A phenylalanine on one helix of the target lies against four side chains of a single binder loop. The target is a C_GCAxxG_C_C family protein from Myxococcota, possibly one domain of it, and the binder is a nanobody, numbered sequentially along its chain. Every structure and binding outcome here comes from a computer model, with nothing measured.

Target: MAESSERALTPDEAAYVAAAREKAFVLYEGAKTPHRSCGIALAETFGVPTPAYQALRRGGITGKGSCGAIRAGEQVLGELLGDPSPTGGVTQGLRDAVSWYQQAWHARMFAGQDKPDVVCDSLVRPHGDFMGPARKAFCTNLAADVAALTAEALCRFATVRPEITRLELG

Starting nanobody: EVQLVESGGGLVQPGGSLRLSCAASDYTSSEYTMGWYRQAPGKGREFVAAILFLDVTEYADSVKGRFTISRDNSKNTVYLQMNSLRAEDTAVYYCAARKIGNIGKLYWGQGTQVTVSS

This is the structural model for those sequences.
């Protein structure tokens, strides 16, 4: 039989993933630092510029687009692993990372679902009012989970990955 | 699979208190977020409280200030302390668990009845 496609993470890689999860959680949750929207929390977790992530908020502003956190993970991978030239090709690192990332959030975050619906409104609808605590709890966990998967993709496919800097908490 | 068993429900007068417990099996407590939902007759299931990653808590507005969620990881148990109970708190209360990393799967207990009546 072919060996498993997923190697175990090293202790250092597991710590990196845990740090990313925690940072994204804190940034989104908003009790210890001002709230960051889902895509912005992802960008800030990995130290990439945040302005391009503004339109990912609430499923492309309208709720009708895909989850902004899931989309932001792809953008972070593109920022860090892609060719910096606008005319460059798709790097092998980016191709592999995005392929793995998309399979991972599908298989892990939505285990037991054959084709999970990740449109923002569809994901949050079961949790009541968008401004309510159930939705907040769900999206906070989701952003943290996505940050963990993005971090893992970097561990598996990046030559160099950014440090997860600690937040300065008052 | 995670199994959840609620206890502590019962009949109580308005203004009284109850403490619900949810014992979890086959889990490592640090790997799950836990919550409480309730369902009154003829109504949909409604969020009550959750204890999340890093022990951050969230509450429905209708229970904030009266209910407190907590957990004891050494006993794999989540609690809901319900104070200042009102008739509208009457419902079946369900414990729920969600594994960190698997946002799409929510495990449910069988429920425990809370009745607030004079």
């Amino acid at each position: 039989m072919a060996e498993s496609s997923e190697r175990a993470l090293t202790p250092d890689e597991a710590a990196y993933v845990a740090a990313a999860r925690e940072k994204a959680f804190v940034l989104y949750e908003g009790a210890k630092t001002p709230h960051r929207s889902c895509g912005i929390a992802l960008a800030e977790t990995f130290g990439v510029p945040t302005p391009a992530y503004q339109a990912l908020r609430r499923g492309g502003i309208t709720g009708k687009g895909s989850c902004g956190a899931i989309r932001a993970g792809e953008q972070v991978l593109g920022e860090l692993l892609g060719d910096p030239s606008p005319t460059g090709g798709v790097t092998q690192g980016l191709r592999d990372a995005v392929s793995w990332y998309q399979q991972a959030w599908h298989a892990r975050m939505f285990a037991g679902q054959d084709k999970p619906d990740v449109v923002c409104d569809s994901l949050v609808r079961p949790h009541g009012d968008f401004m309510g605590p159930a939705r907040k709890a769900f999206c906070t966990n989701l952003a943290a989970d996505v940050a963990a998967l993005t971090a893992e993709a970097l561990c598996r496919f990046a030559t160099v990955r950014p440090e997860i800097t600690r937040l300065e908490l008052g | 699979e995670v199994q959840l068993v609620e206890s502590g429900g019962g009949l109580v007068q308005p203004g009284g208190s109850l403490r619900l417990s949810c014992a979890a099996s086959d889990y490592t407590s640090s790997e799950y977020t836990m919550g409480w939902y309730r369902q009154a007759p003829g109504k949909g299931r409604e969020f009550v409280a959750a204890i999340l990653f890093l022990d951050v808590t969230e509450y429905a507005d209708s229970v904030k200030g009266r209910f407190t969620i907590s957990r004891d990881n050494s006993k794999n148990t989540v609690y809901l302390q319900m104070n200042s109970l009102r008739a509208e708190d009457t419902a079946v209360y369900y414990c729920a668990a969600r594994k960190i990393g698997n946002i799409g799967k929510l495990y449910w207990g069988q429920g425990t009845q809370v009745t607030v009546s004079s």

That phenylalanine is the target's F25, and the loop is CDR2, which contributes L52, F53, L54 and V56. Framework residue F47 rests on the target's P133 and A134, while CDR3 lays I103 among the target's M109, F110, F138, N141 and L142. Each variant is made from the baseline, the best design so far. Mutations are always in the binder, and the residues they touch are the target's.

We begin with L54G and G101I. L54 lies against E22 and F25, and G101, in CDR3, hydrogen-bonds to D145 through its backbone. Set against the baseline, this variant is predicted to bind far more weakly. It has no reliable pose, so we cannot read its contacts. Stripping a side chain from F25 could hurt, as could a β-branched residue in a loop that had glycine.

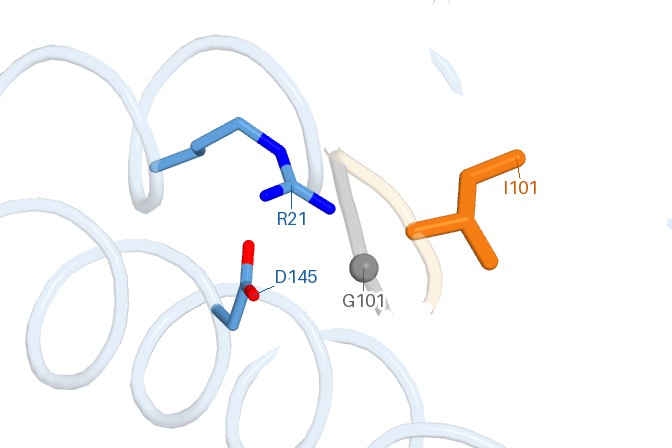
G101I is overlaid on the earlier pose near R21 and D145, with the old side chain gray, the new one orange and target residues blue. These views use one predicted model apiece and draw its polar contacts as dashes; the description keeps to bonds found in a majority of the models.

G101F and I103V alter the residue bonded to D145 and the isoleucine in the largely hydrophobic patch around M109. In this binder, the pair reduces predicted binding. The placement is again uncertain; the ring may be awkward, or valine too short.

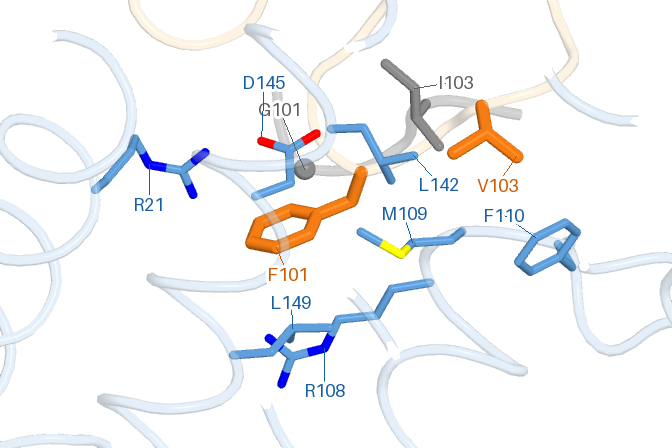
I103V and G101F are shown with M109, F110, L142 and D145.

L54I reshapes the side chain on E22 and F25, while R98Y replaces a CDR3 arginine that only grazes H127 and F138. The combination is worth a look, because it severely impairs modelled binding. No dependable pose emerges. Branching nearer the backbone at 54 or a rigid ring at 98 might be responsible.

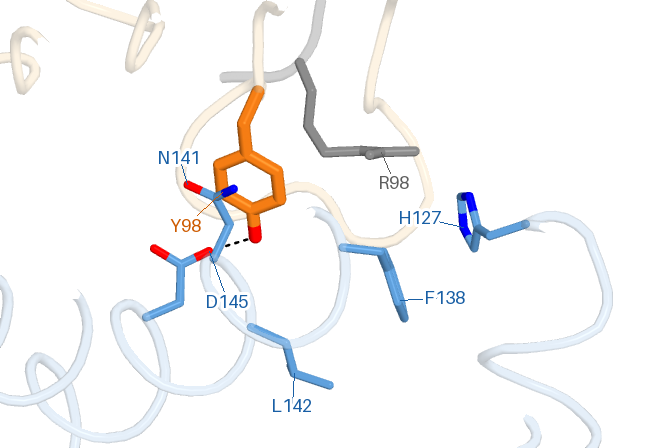
R98Y is shown with H127, F138 and N141.

Next come E58Y and R98Q. E58, in CDR2, makes a salt bridge with K136 but sits near the like-charged E29, and R98 has only its glancing contacts. Compared with the baseline, predicted binding is superior. Y58 hydrogen-bonds to E29 and lies against P133, K136 and A137, while Q98 just brushes N141. The binder's T33 gains a hydrogen bond to N141, which L52 now touches too. Trading repulsion for a hydrogen bond plausibly outweighs the lost salt bridge, though Q98 may share the credit. Both mutations enter the baseline.

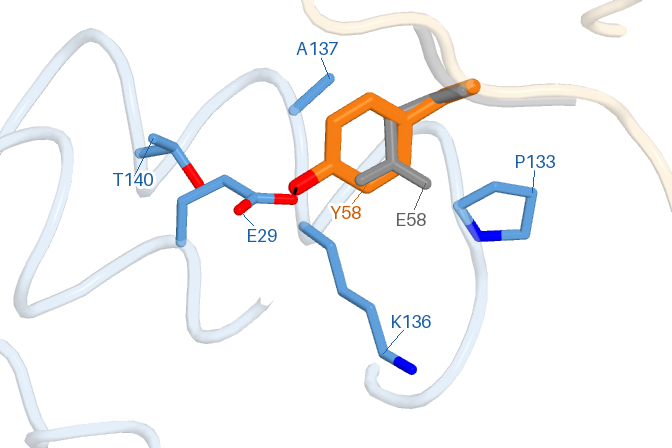
E58Y is shown with E29, P133, K136 and A137.

Y58H changes that new tyrosine, and I100D changes a CDR3 residue resting on R21. Together they sharply reduce predicted binding. The model cannot settle on a pose. Histidine may fall short of E29, and aspartate, although opposite in charge to R21, gives up nonpolar surface.

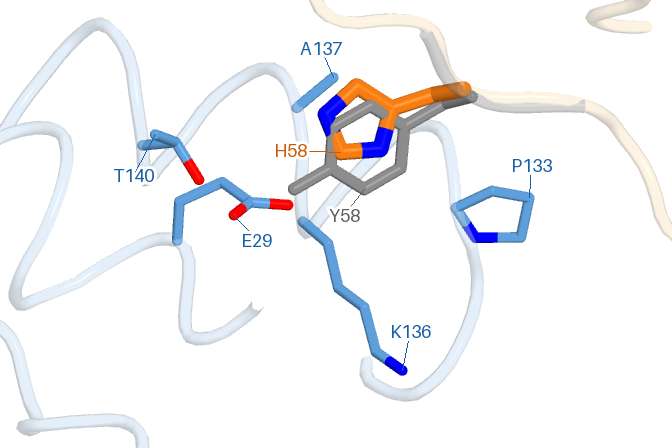
Y58H is overlaid on the earlier pose beside E29, P133 and K136.

Y58D again replaces the ring bonded to E29, and Q98F replaces the glutamine skimming N141. This pair deserves attention because it greatly impairs computed binding. Without a trustworthy pose we can only infer causes: aspartate returns an acid to the neighbourhood of E29, and position 98 may dislike rings.

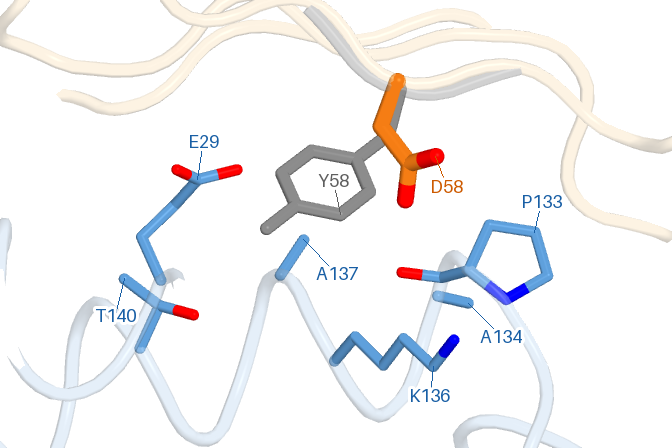
Y58D is overlaid on the earlier pose beside E29, K136 and A137.

Now take Y59F and G104Y. Y59, in CDR2, hardly reaches P133, while G104, in CDR3, has backbone hydrogen bonds to M109 and Q113. Against the baseline, predicted binding is inferior. F59 stays peripheral. Y104 contacts F110, Q113 and L123, but both backbone bonds disappear, and I103 leaves N141 even as Y58 closes on E29. The added packing probably fails to repay those bonds.

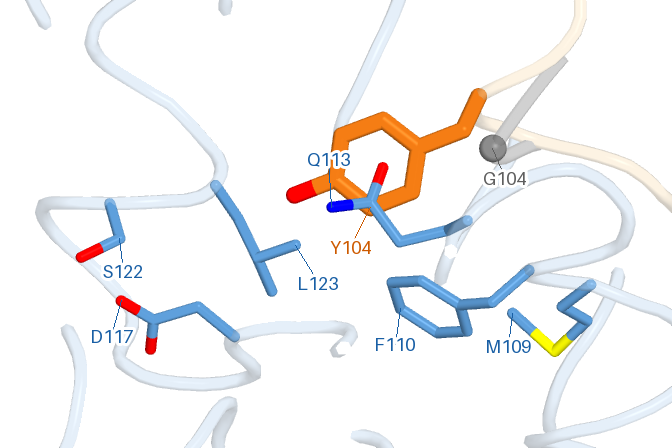
G104Y is shown with M109, F110, Q113 and L123.

G101Y changes the glycine at D145, and N102V changes its neighbour, which lightly touches the R108 to A111 stretch and D145. These mutations cut predicted binding drastically. Yet Y101 keeps the D145 bond, adds a backbone bond to M109 and contacts R108, D145, A148 and L149, while V102 grazes R108 and M109. Further along, G104 loses its M109 bond and I103 its N141 contact. The ring may win local contacts by displacing the rest of the loop, although valine could also contribute.

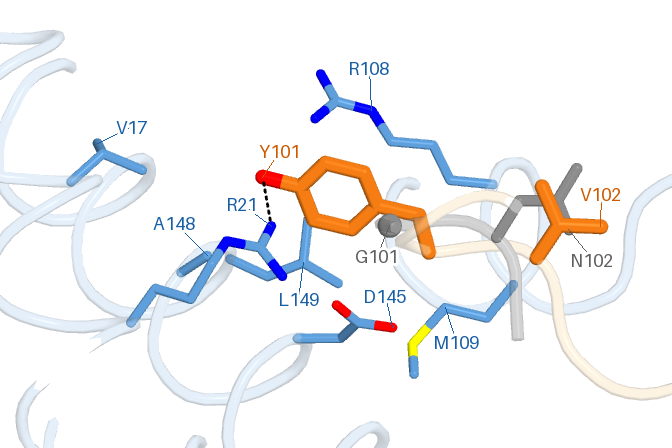
G101Y and N102V are shown with R108, M109, D145 and L149.

L52V shortens a leucine touching F25, A137 and N141, and G101P alters the backbone bonded to D145. The variant is instructive because it badly impairs modelled binding. Its pose is unresolved. Valine may not span the leucine's partners, and proline restricts the backbone and has no amide hydrogen to donate.

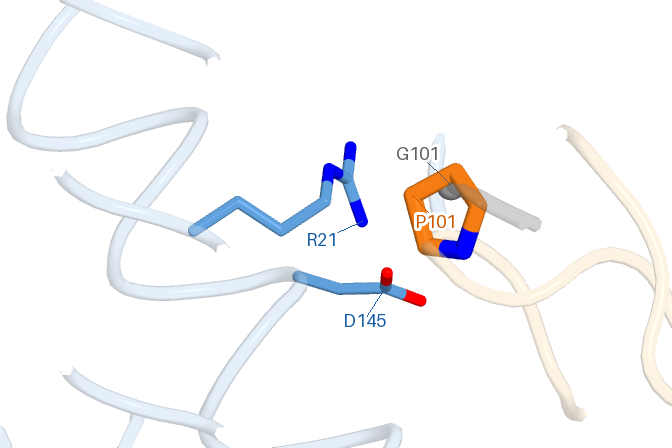
G101P is overlaid on the earlier pose near R21 and D145.

G101L and N102Q revisit the glycine at D145 and the loosely engaged asparagine beside it. Set against the baseline, this variant has superior predicted binding. L101 keeps the D145 bond, adds a backbone bond to M109 and lies against D145 and L149. Q102 remains marginal, and Y58 sits more snugly on E29. Leucine, being neither cyclic nor β-branched, may fit where isoleucine, proline and the aromatics do not, but each came with a different partner mutation. Both changes are carried forward.

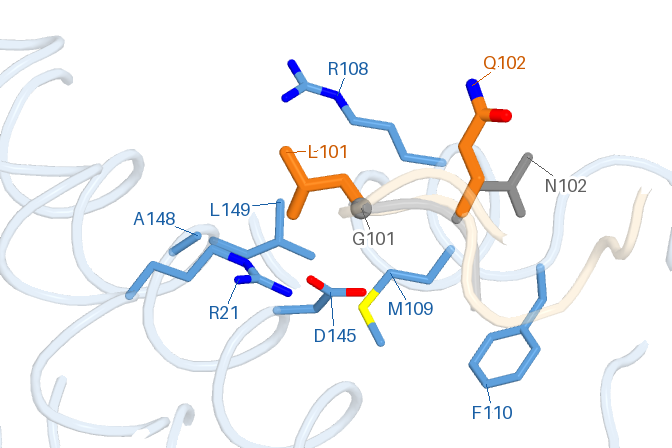
G101L and N102Q are shown with M109, D145 and L149.

Q102N reverts the residue brushing R108, M109 and D145, while I103V trims the side chain in the M109 patch. In this binder, they lower predicted binding. N102 hydrogen-bonds to the A111 backbone and G104 bonds to Q113, but both V103 and L52 lose N141. Looser packing may cost more than the new bonds return.

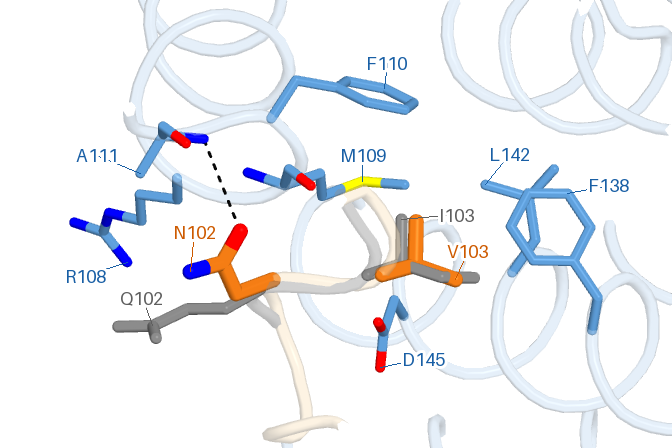
I103V and Q102N are shown with M109, F110, A111 and F138.

In CDR2, L52D replaces the leucine now touching F25, A137, T140 and N141, and V56I enlarges a valine on F25 and E29. The pair merits a look because it severely impairs computed binding. No pose is convincing. Burying a carboxylate beside F25 seems the likelier problem, though isoleucine might crowd the helix.

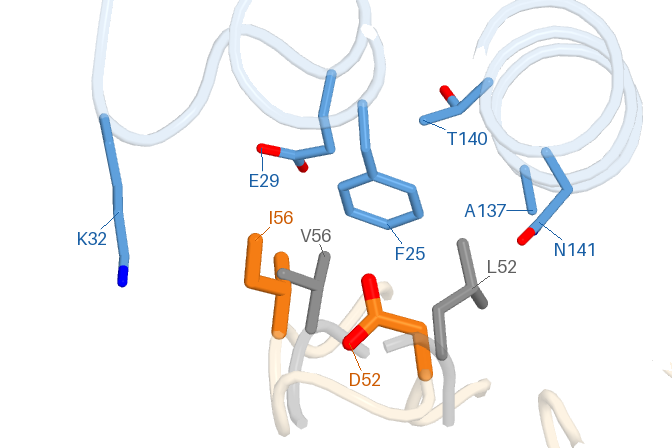
V56I and L52D are shown with F25, E29, A137 and N141.

S30D changes a CDR1 serine with no consistent target contact, and I100F changes the isoleucine on R21. Relative to the baseline, predicted binding is superior. D30 makes a backbone hydrogen bond to R21, and F100 reaches across R21, D145 and A148. F53 also regains R21, and L54 regains E22. The ring plausibly bridges two helices while the acid complements the arginine's charge, although we cannot separate their effects. Both join the baseline.

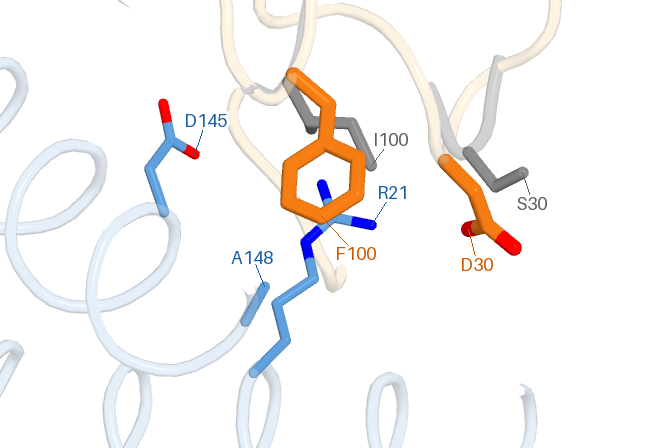
I100F and S30D are shown with R21, D145 and A148.

D30Q neutralizes the residue bonded to R21, and L54I reshapes the leucine on E22 and F25. Here the mutations reduce predicted binding. Q30 keeps the backbone bond, while I54 touches F25 but loses E22. That lost contact, or the missing negative charge near R21, could explain the decline.

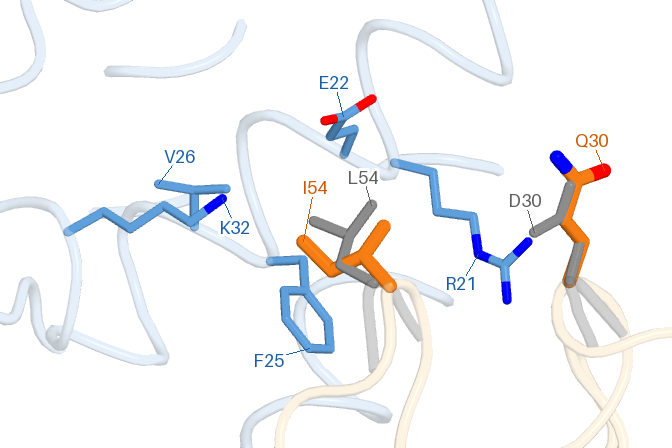
L54I and D30Q are shown with R21, E22 and F25.

L52H alters the leucine between F25 and N141, and I103V again shortens the isoleucine at M109. This variant is worth examining because it greatly impairs modelled binding. H52 keeps F25 and A137, loses T140, and hydrogen-bonds to N141 and the A137 backbone. V103 retains its side-chain contacts but swaps its M109 backbone bond for one to D145. The contacts do not readily explain so large a drop; burying polar histidine may be costly.

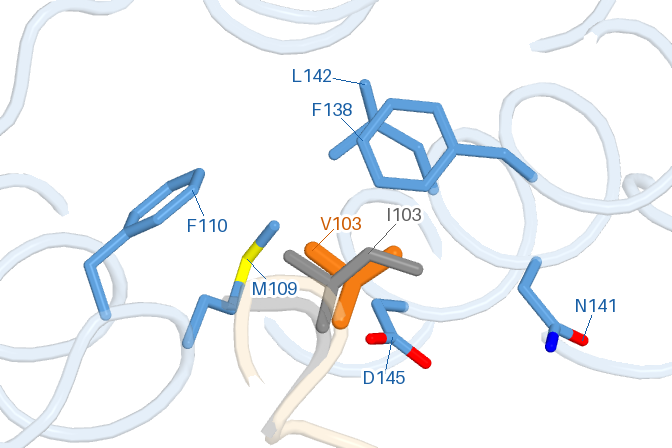
I103V is shown with M109, F110, F138 and D145.

L52R replaces the same leucine, and K99R changes a CDR3 lysine with no lasting target contact. Set against the baseline, predicted binding is far inferior. The model finds no reliable placement. A long, charged arginine probably suits the space beside F25 poorly.

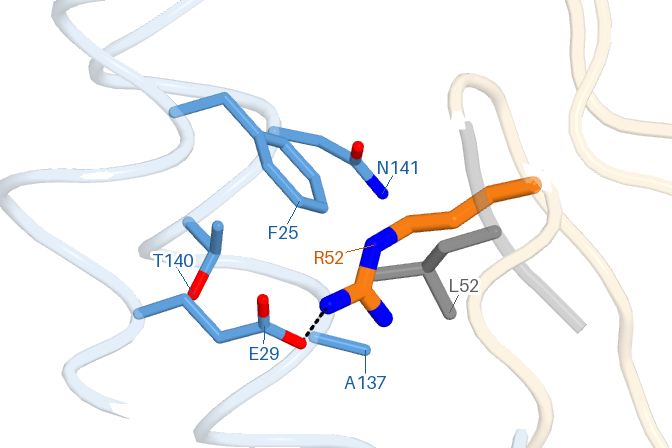
L52R is overlaid on the earlier pose among F25, A137, T140 and N141.

The best design overall therefore carries S30D, E58Y, R98Q, I100F, G101L and N102Q. It is predicted to bind far better than the start, with a confidently modelled interface.

Final nanobody: EVQLVESGGGLVQPGGSLRLSCAASDYTSDEYTMGWYRQAPGKGREFVAAILFLDVTYYADSVKGRFTISRDNSKNTVYLQMNSLRAEDTAVYYCAAQKFLQIGKLYWGQGTQVTVSS

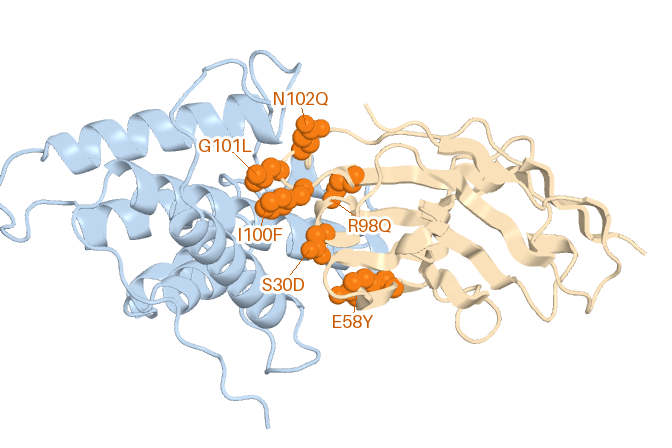
The final complex is shown with the target pale blue, the binder pale orange and side chains that differ from the start as orange spheres.

What does this target want? Remembering that every mutation was tested in a pair, the predictions favor a hydrophobic CDR2 around the target's F25, with leucines at 52 and 54 alongside F53 and V56. At 58 they favor tyrosine, which can bond to the target's E29 and, with F47, cover the helix around P133. Near the target's R21 they favor aspartate at 30 and phenylalanine at 100, and near its N141 the hydrogen bond from T33.

In CDR3, the predictions favor leucine at 101, isoleucine at 103 and glycine at 104, all with backbone bonds to the target's M109, and glutamines at the peripheral positions 98 and 102. They argue against smaller, polar or charged residues at 52, acids at 58, rings at 98, 101 or 104, and valine at 103. Above all, be wary of new contacts that come at the price of existing backbone bonds to M109.